Student: A tryptophan lies exposed on the strands of this site, with acidic residues nearby. What does an antibody need to bind there? The target is a DUF6984 domain-containing protein from Gammaproteobacteria.

Target sequence: MRSPSSKEVQILSLLLKKAGLDFCATTLEVEPMNDGRMGSLKIGKNHELRSFGSQVAEEQYTDNDGVPFIASLYLDKEGMPYELDIWKVDFSETEVLNGNS

Starting antibody Fv: VH: EVQLVESGGALVQPGRSLRLSCAASGFLIILYEMHWVRQAPGKGLEWVSGIDGLGTIIGYADSVKGRFTISRDNAKNSLYLQVNSLRAEDTALYYCVKGSPWRRSYDGRFRRFDYWGQGTLVTVSS VL: DIVMTQFPLSLPVTPGEPASISCRSSQSLLDSDGNSLLDWYLQKPGQSPQLLIYLVSNRFSGVPDRFSGSGSGTDFTLKISRVEAEDVGVYYCMQGRELYTFGQGTRLEIK

This is the structural model for those sequences.
Amino acid sequence: MRSPSSKEVQILSLLLKKAGLDFCATTLEVEPMNDGRMGSLKIGKNHELRSFGSQVAEEQYTDNDGVPFIASLYLDKEGMPYELDIWKVDFSETEVLNGNS
Amino acid sequence: EVQLVESGGALVQPGRSLRLSCAASGFLIILYEMHWVRQAPGKGLEWVSGIDGLGTIIGYADSVKGRFTISRDNAKNSLYLQVNSLRAEDTALYYCVKGSPWRRSYDGRFRRFDYWGQGTLVTVSS
Amino acid sequence: DIVMTQFPLSLPVTPGEPASISCRSSQSLLDSDGNSLLDWYLQKPGQSPQLLIYLVSNRFSGVPDRFSGSGSGTDFTLKISRVEAEDVGVYYCMQGRELYTFGQGTRLEIK
Repeated sequence: MRSPSSKEVQILSLLLKKAGLDFCATTLEVEPMNDGRMGSLKIGKNHELRSFGSQVAEEQYTDNDGVPFIASLYLDKEGMPYELDIWKVDFSETEVLNGNS
Repeated sequence: EVQLVESGGALVQPGRSLRLSCAASGFLIILYEMHWVRQAPGKGLEWVSGIDGLGTIIGYADSVKGRFTISRDNAKNSLYLQVNSLRAEDTALYYCVKGSPWRRSYDGRFRRFDYWGQGTLVTVSS
Repeated sequence: DIVMTQFPLSLPVTPGEPASISCRSSQSLLDSDGNSLLDWYLQKPGQSPQLLIYLVSNRFSGVPDRFSGSGSGTDFTLKISRVEAEDVGVYYCMQGRELYTFGQGTRLEIK
């Protein structure tokens, strides 16, 4: 687990605000998912013991290569932040999140 | 914000064809499942067809299979429904519908119809 | 095909009173994660349908908390704790387990 990067905080803060949730993105603990470097994150401890509950916010972006991606905020069944899902439409790595642009 | 504007509905005789269009704005349709849902006058809702962002997974209701073809043009941010061999029972208001983000890895999480257009009316009358 | 059956088909209600609408599926709507793939939609007079509740109990953005959903598997209920005049219209349940099927609709009216 680590703190979110500056760009991850920007995305998480927007989604938390859109969802009307009073969490501070900088205090969340995150772990990258093995998704081909698209940028999805597990949020919080004990992710494997928790389950998807709901999707509470989403926002679309255009990556540096012109390919769109969507960021979605998921909560677990207890209402706690669970995943940041980053899906880039061609499944390529998300350049803006990986610092290679 | 999100807008879906359908067009192409008309009064036609049975056996004829129409092309329905849906212009989307406020979001990129490539990111979402898109659907057509219809409602016969004074009746309930019937799902007609759906398509994923790249057109790789397409579904049709049994009532329209072989006669209707859904398609999308992501560059124009538009959804289409070709409606062929029209029958009286196809008379309905046809809604363009924005679904949830299409993700092939999230089987069973949710599928919902977030936003609906105002519909375009198809009347099939002899 | 999964058949969705709603009860009642017509529901007259006095403003300020609760309302309850039932929906039954011919097959289980449970997915592999234990979620039931059931939504509720409202079509107000002269308007397009709008999403109220997804995955049984999750209110969509902007939906008042007087709306609640419950149930699992094959039996589902939409409740309105205190009906308001703006709640009139036709309520539909929809299953998303195998393609998509709507219930017949429940027309909620003010007495």

Tutor: The structures and outcomes we discuss all come from a prediction model, so real binding may differ. Numbering runs sequentially along each chain; antibody residues are marked heavy or light, and the rest are the target's. Your tryptophan is W87, initially touched by heavy L31, heavy W102 and heavy R103.

Student: What happens with heavy L31Q, heavy K98N and light D33I together?

Tutor: Predicted affinity falls sharply. Originally, heavy L31 in CDR-H1 nestles among Q60, P68, I70 and W87, heavy K98 forms a salt bridge with E58, and light D33 grazes K77. The mutant cannot be placed reliably. Losing nonpolar packing and a charge pair could explain that, but no single change can be blamed.

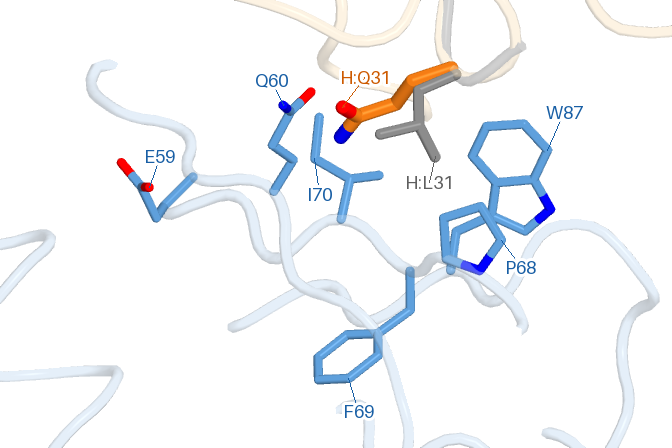
Heavy L31Q is overlaid on the earlier pose near E59, Q60, P68, F69, I70 and W87, with the old side chain gray, the new one orange and target residues blue. Only one of the repeated predictions is pictured each time, with dashes for its possible hydrogen bonds; the discussion ignores those that don't recur across predictions.

Student: And light N58R, in CDR-L2?

Tutor: It is predicted to bind more weakly. Asparagine only brushes G53 and S54, whereas arginine rests against S54 and hydrogen-bonds to it. Those added contacts don't explain the decline.

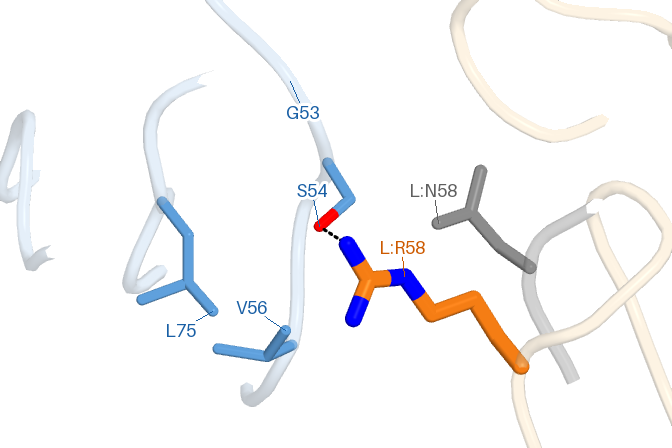
Light N58R is shown with target G53, S54, V56 and L75.

Student: How about heavy F27L, heavy R103K and light N58L?

Tutor: Predicted affinity is about the same, so the starting design stays. In CDR-H3, heavy K103 still touches W87 but lacks arginine's salt bridge to D85. The other changed positions remain marginal, beside Q60 and S54. A new hydrogen bond from heavy Y32 to Q60 may offset some losses.

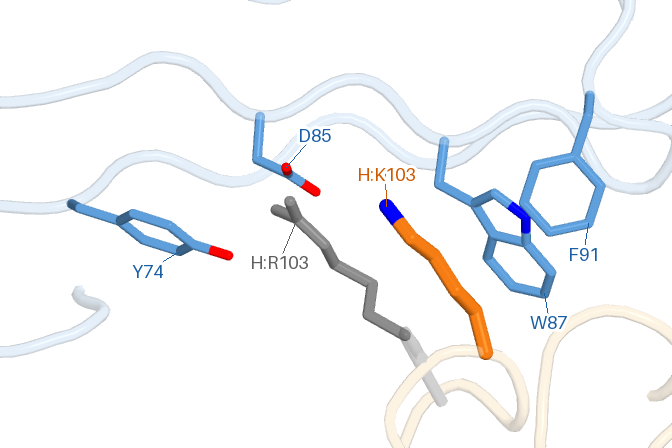
Heavy R103K appears with target Y74, D85, W87 and F91.

Student: What does light N58D do?

Tutor: Predicted affinity falls. Aspartate skims G53 and S54 as asparagine does, but E58 loses its salt bridge to heavy K98 and its packing with heavy Y32. With both charges faring poorly, this position may prefer a neutral side chain.

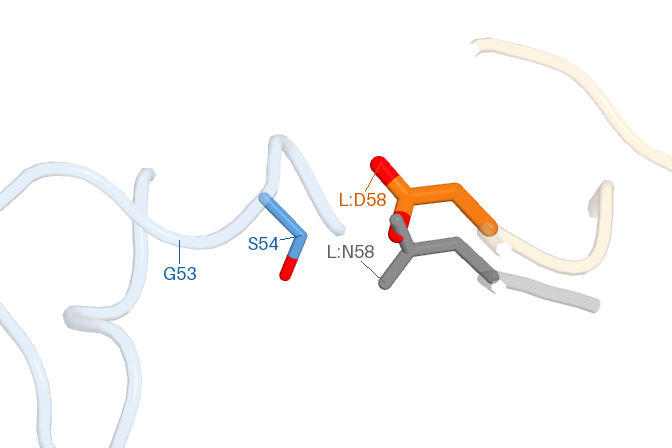
Light N58D sits beside target G53 and S54.

Student: What about heavy D107G, in CDR-H3?

Tutor: This mutant is predicted to bind more tightly and becomes the best design so far. Neither residue holds a steady target contact, and heavy L31 slips off P68, so the contacts offer no explanation. Perhaps removing a negative charge suits this acidic site, or glycine relaxes the loop.

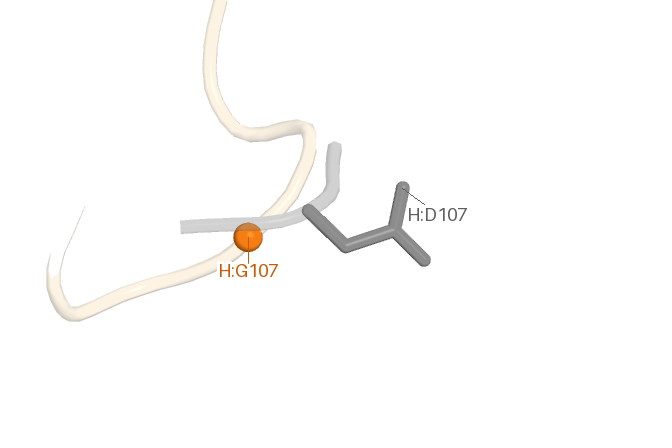
Heavy D107G is shown with no target residue close enough to draw.

Student: Building on that, heavy R112K?

Tutor: Predicted affinity falls. In the best design so far, this CDR-H3 arginine hydrogen-bonds to both the backbone and side chain of Q55, which lysine hardly reaches. Charge alone seems unable to replace arginine's branched array of donors.

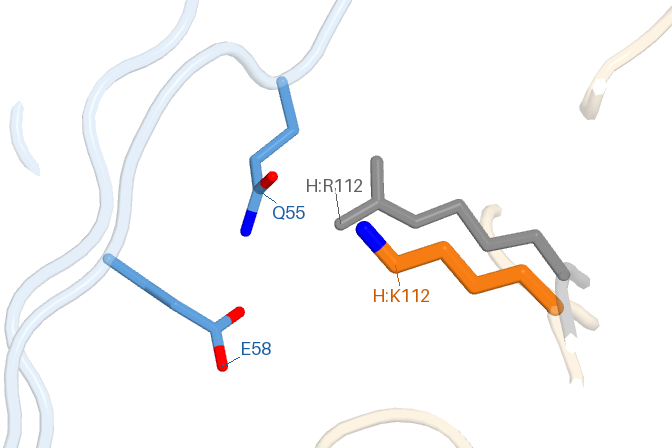
Heavy R112K is drawn with target Q55 and E58.

Student: And light Y54Q, in the framework?

Tutor: The mutant is predicted to bind more weakly. Tyrosine hydrogen-bonds to the Q55 backbone, while the shorter glutamine makes no lasting contact. Heavy R112 also releases that backbone, though it gains a salt bridge to E58. Holding the Q55 backbone appears to matter.

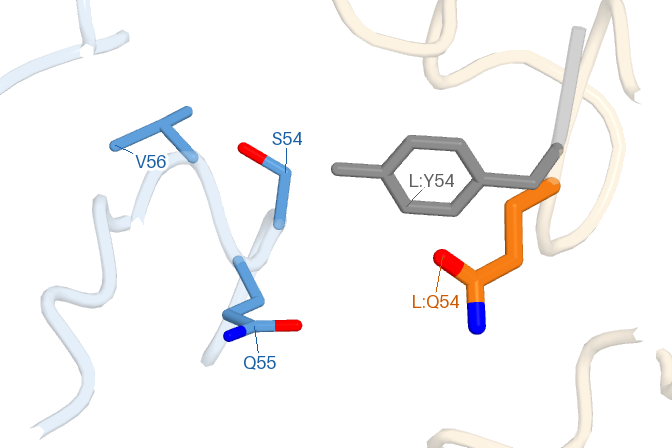
Light Y54Q appears with target S54, Q55 and V56.

Student: How does heavy Y106F fare?

Tutor: Predicted affinity holds about level, and the change is not kept. This CDR-H3 tyrosine lies against Y74 and E83, while phenylalanine settles on neither, suggesting those contacts are dispensable.

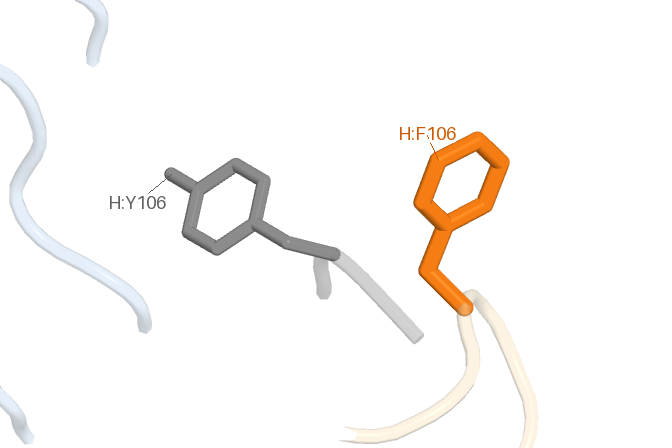
Heavy Y106F is shown with the old binder overlaid on the new pose and no target residue close enough to draw.

Student: What of heavy I30M, heavy Y32F and heavy R112Y together?

Tutor: Predicted affinity falls. Heavy M30 keeps V89 and adds P68, but heavy F32, lacking a hydroxyl, loses E58 and retains only I70. Heavy Y112 hydrogen-bonds to the Q55 side chain but misses its backbone. The lost polar contacts are plausible causes, though the changes aren't separated.

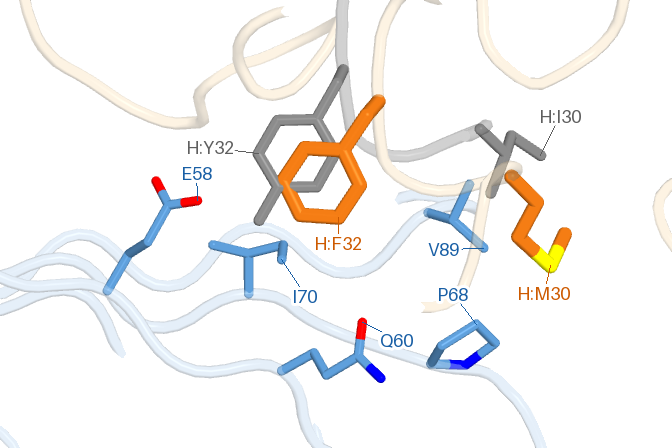
Heavy Y32F and heavy I30M are drawn with target E58, Q60, P68, I70 and V89.

Student: And heavy G108P, in CDR-H3?

Tutor: Predicted affinity rises, making this the best design so far. Neither glycine nor proline steadily touches the target here. However, heavy L54 replaces heavy R103 against W87 and F91, and heavy R109 reaches Y74. Proline restricts the backbone, so it may favor a loop shape that fits better.

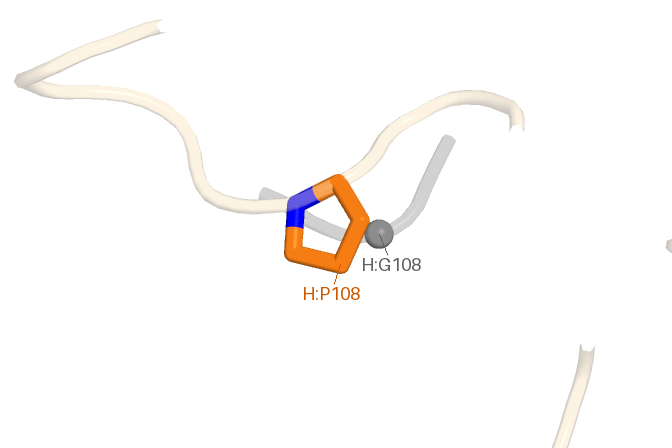
Heavy G108P is shown with no target residue within drawing range.

Student: What happens with heavy L28F, heavy P101R and heavy R109W?

Tutor: That mutant is predicted to bind far more weakly. Beforehand, heavy L28 contacts Q60 and P68, heavy P101 fits against E58 and I70, and heavy R109 touches F52 and Y74 while pairing with E83. Afterward, no dependable arrangement emerges. The bulkier side chains may crowd the interface, but their individual effects are unknown.

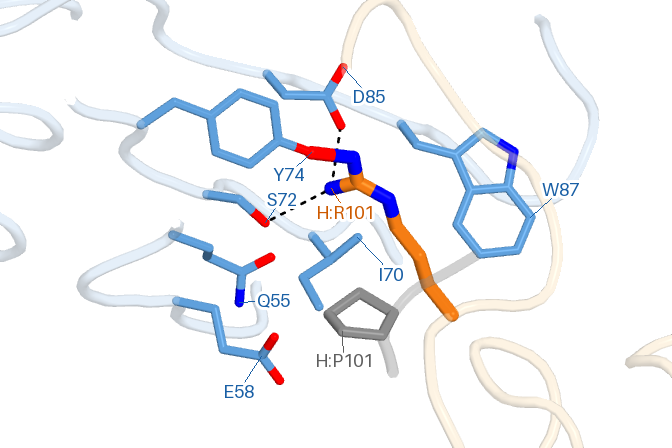
Heavy P101R appears with target Q55, E58, I70, S72, Y74, D85 and W87.

Student: How about heavy R112Q?

Tutor: Predicted affinity falls. Arginine's hydrogen bond to Q55 and salt bridge to E58 both vanish, and heavy L54 leaves W87 and F91. Lysine, tyrosine and glutamine all seem to lack arginine's combination of reach, charge and hydrogen bonding.

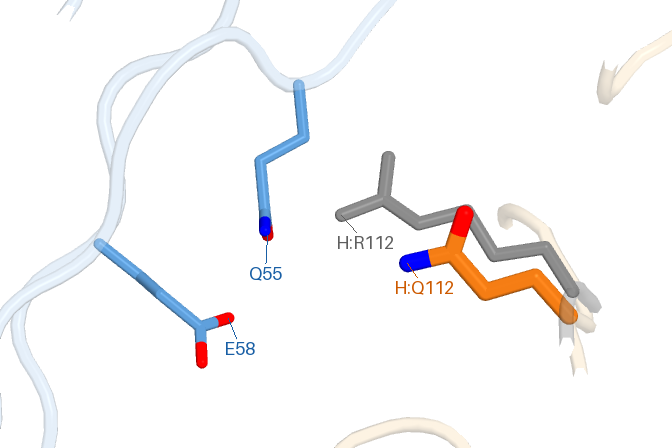
Heavy R112Q is shown with target Q55 and E58.

Student: And heavy W102N, in CDR-H3?

Tutor: It is predicted to bind more tightly and is carried forward. Asparagine touches W87, as tryptophan does. Farther along, heavy P108 settles onto F52 and Y74, while heavy R109 gives up both, along with its E83 salt bridge. A smaller residue may let the loop reseat.

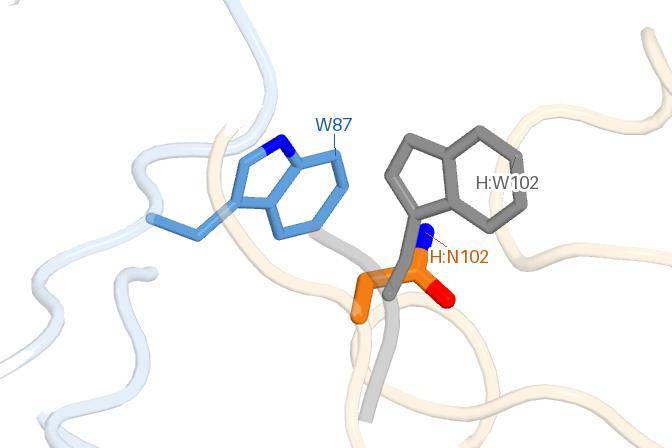
Heavy W102N sits beside target W87.

Student: What do heavy I57T, heavy Y106H and heavy F110Y do together?

Tutor: Predicted affinity rises, and all three join the best design so far. Heavy positions 57, in CDR-H2, and 106 lack steady contacts before and after. Heavy Y110 keeps phenylalanine's packing against F52 and Q55 but loses Y74. These contacts don't account for the gain, and no one change earns the credit.

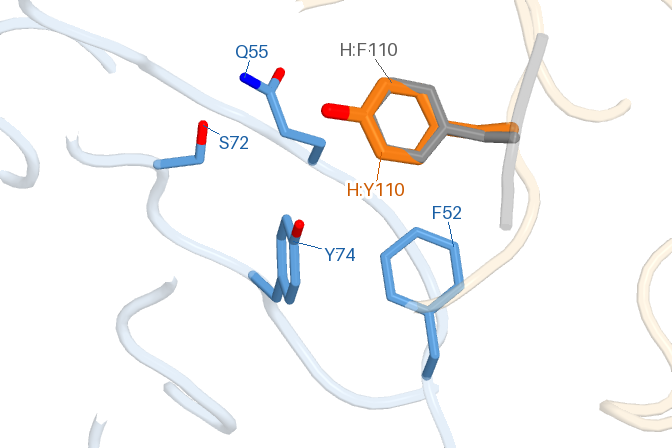
Heavy F110Y is drawn with target F52, Q55, S72 and Y74.

Student: What about light N35D, in CDR-L1?

Tutor: Predicted affinity falls steeply. Asparagine hydrogen-bonds to the F52 backbone; aspartate, whose side chain cannot donate such a bond, pairs with K77 instead. Heavy R104 also loses its E83 salt bridge and its packing against M33 and D85. The new charge pair may pull the antibody out of register.

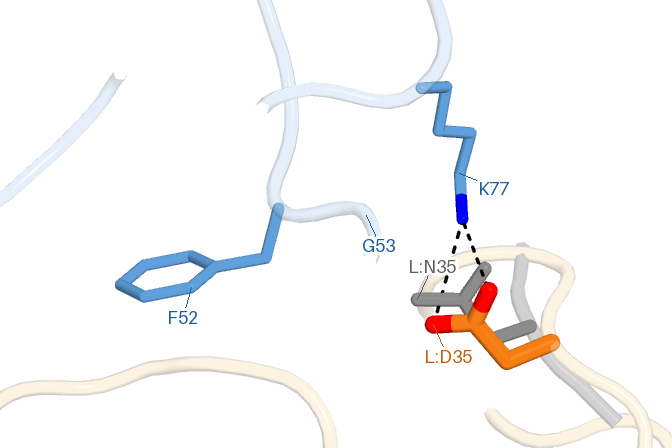
Light N35D appears with target F52, G53 and K77.

Student: And heavy N102W?

Tutor: With tryptophan restored, the antibody is predicted to bind more weakly. The larger ring touches F91 as well as W87, but heavy R104 loses M33, its E83 salt bridge and its backbone hydrogen bond to D85. This supports the idea that bulk here compromises the rest of the loop.

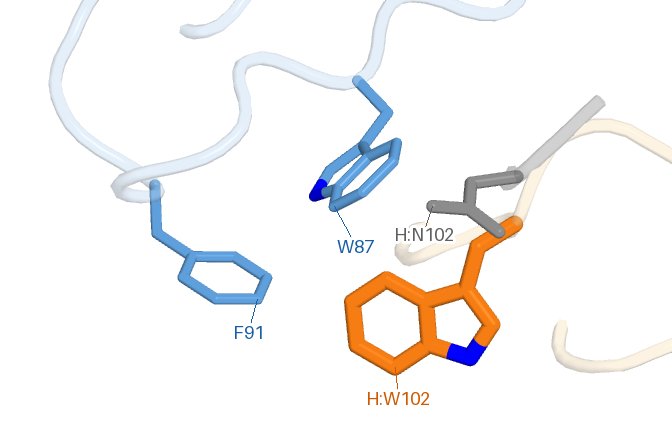
Heavy N102W is shown with target W87 and F91.

Student: Which design comes out best overall?

Tutor: The one with the heavy changes I57T, W102N, Y106H, D107G, G108P and F110Y. It is predicted to bind far more tightly than the start, with a confidently modelled interface.

Final sequence: VH: EVQLVESGGALVQPGRSLRLSCAASGFLIILYEMHWVRQAPGKGLEWVSGIDGLGTTIGYADSVKGRFTISRDNAKNSLYLQVNSLRAEDTALYYCVKGSPNRRSHGPRYRRFDYWGQGTLVTVSS VL: DIVMTQFPLSLPVTPGEPASISCRSSQSLLDSDGNSLLDWYLQKPGQSPQLLIYLVSNRFSGVPDRFSGSGSGTDFTLKISRVEAEDVGVYYCMQGRELYTFGQGTRLEIK

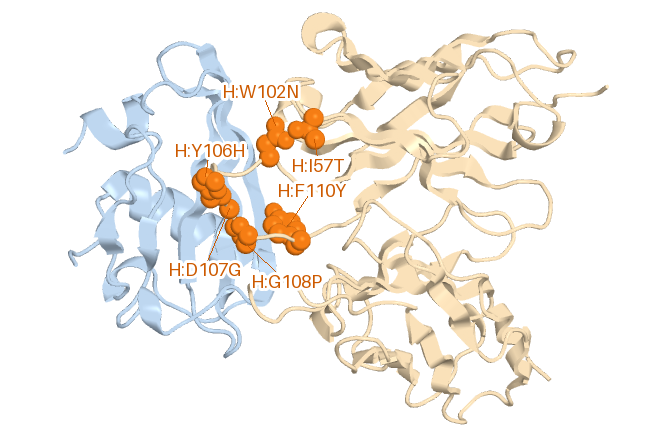
The whole final complex shows the target in pale blue and the binder in pale orange, with side chains that differ from the start as orange spheres.

Student: So what does this target want from a binder?

Tutor: The predictions favor nonpolar packing around W87, with heavy L31 also covering P68 and I70, and heavy L54 covering F91. Compact heavy P101 fits against E58 and I70, while heavy P108, heavy Y110 and light L55 gather around F52.

They also favor well-placed polar groups: arginine at heavy 112 for Q55 and E58, arginine at heavy 104 for E83 and D85, and the heavy Y32 hydroxyl for E58. Light Y54 and light N35 supply hydrogen bonds to the target's backbone. CDR-H3 does best with asparagine at heavy 102, glycine at heavy 107 and proline at heavy 108, probably through loop shape.

They argue against tryptophan at heavy 102, charge at light 58, aspartate at light 35, and replacing several interface-anchoring residues at once. An added contact, even a salt bridge, can come with lower predicted affinity when existing ones are lost.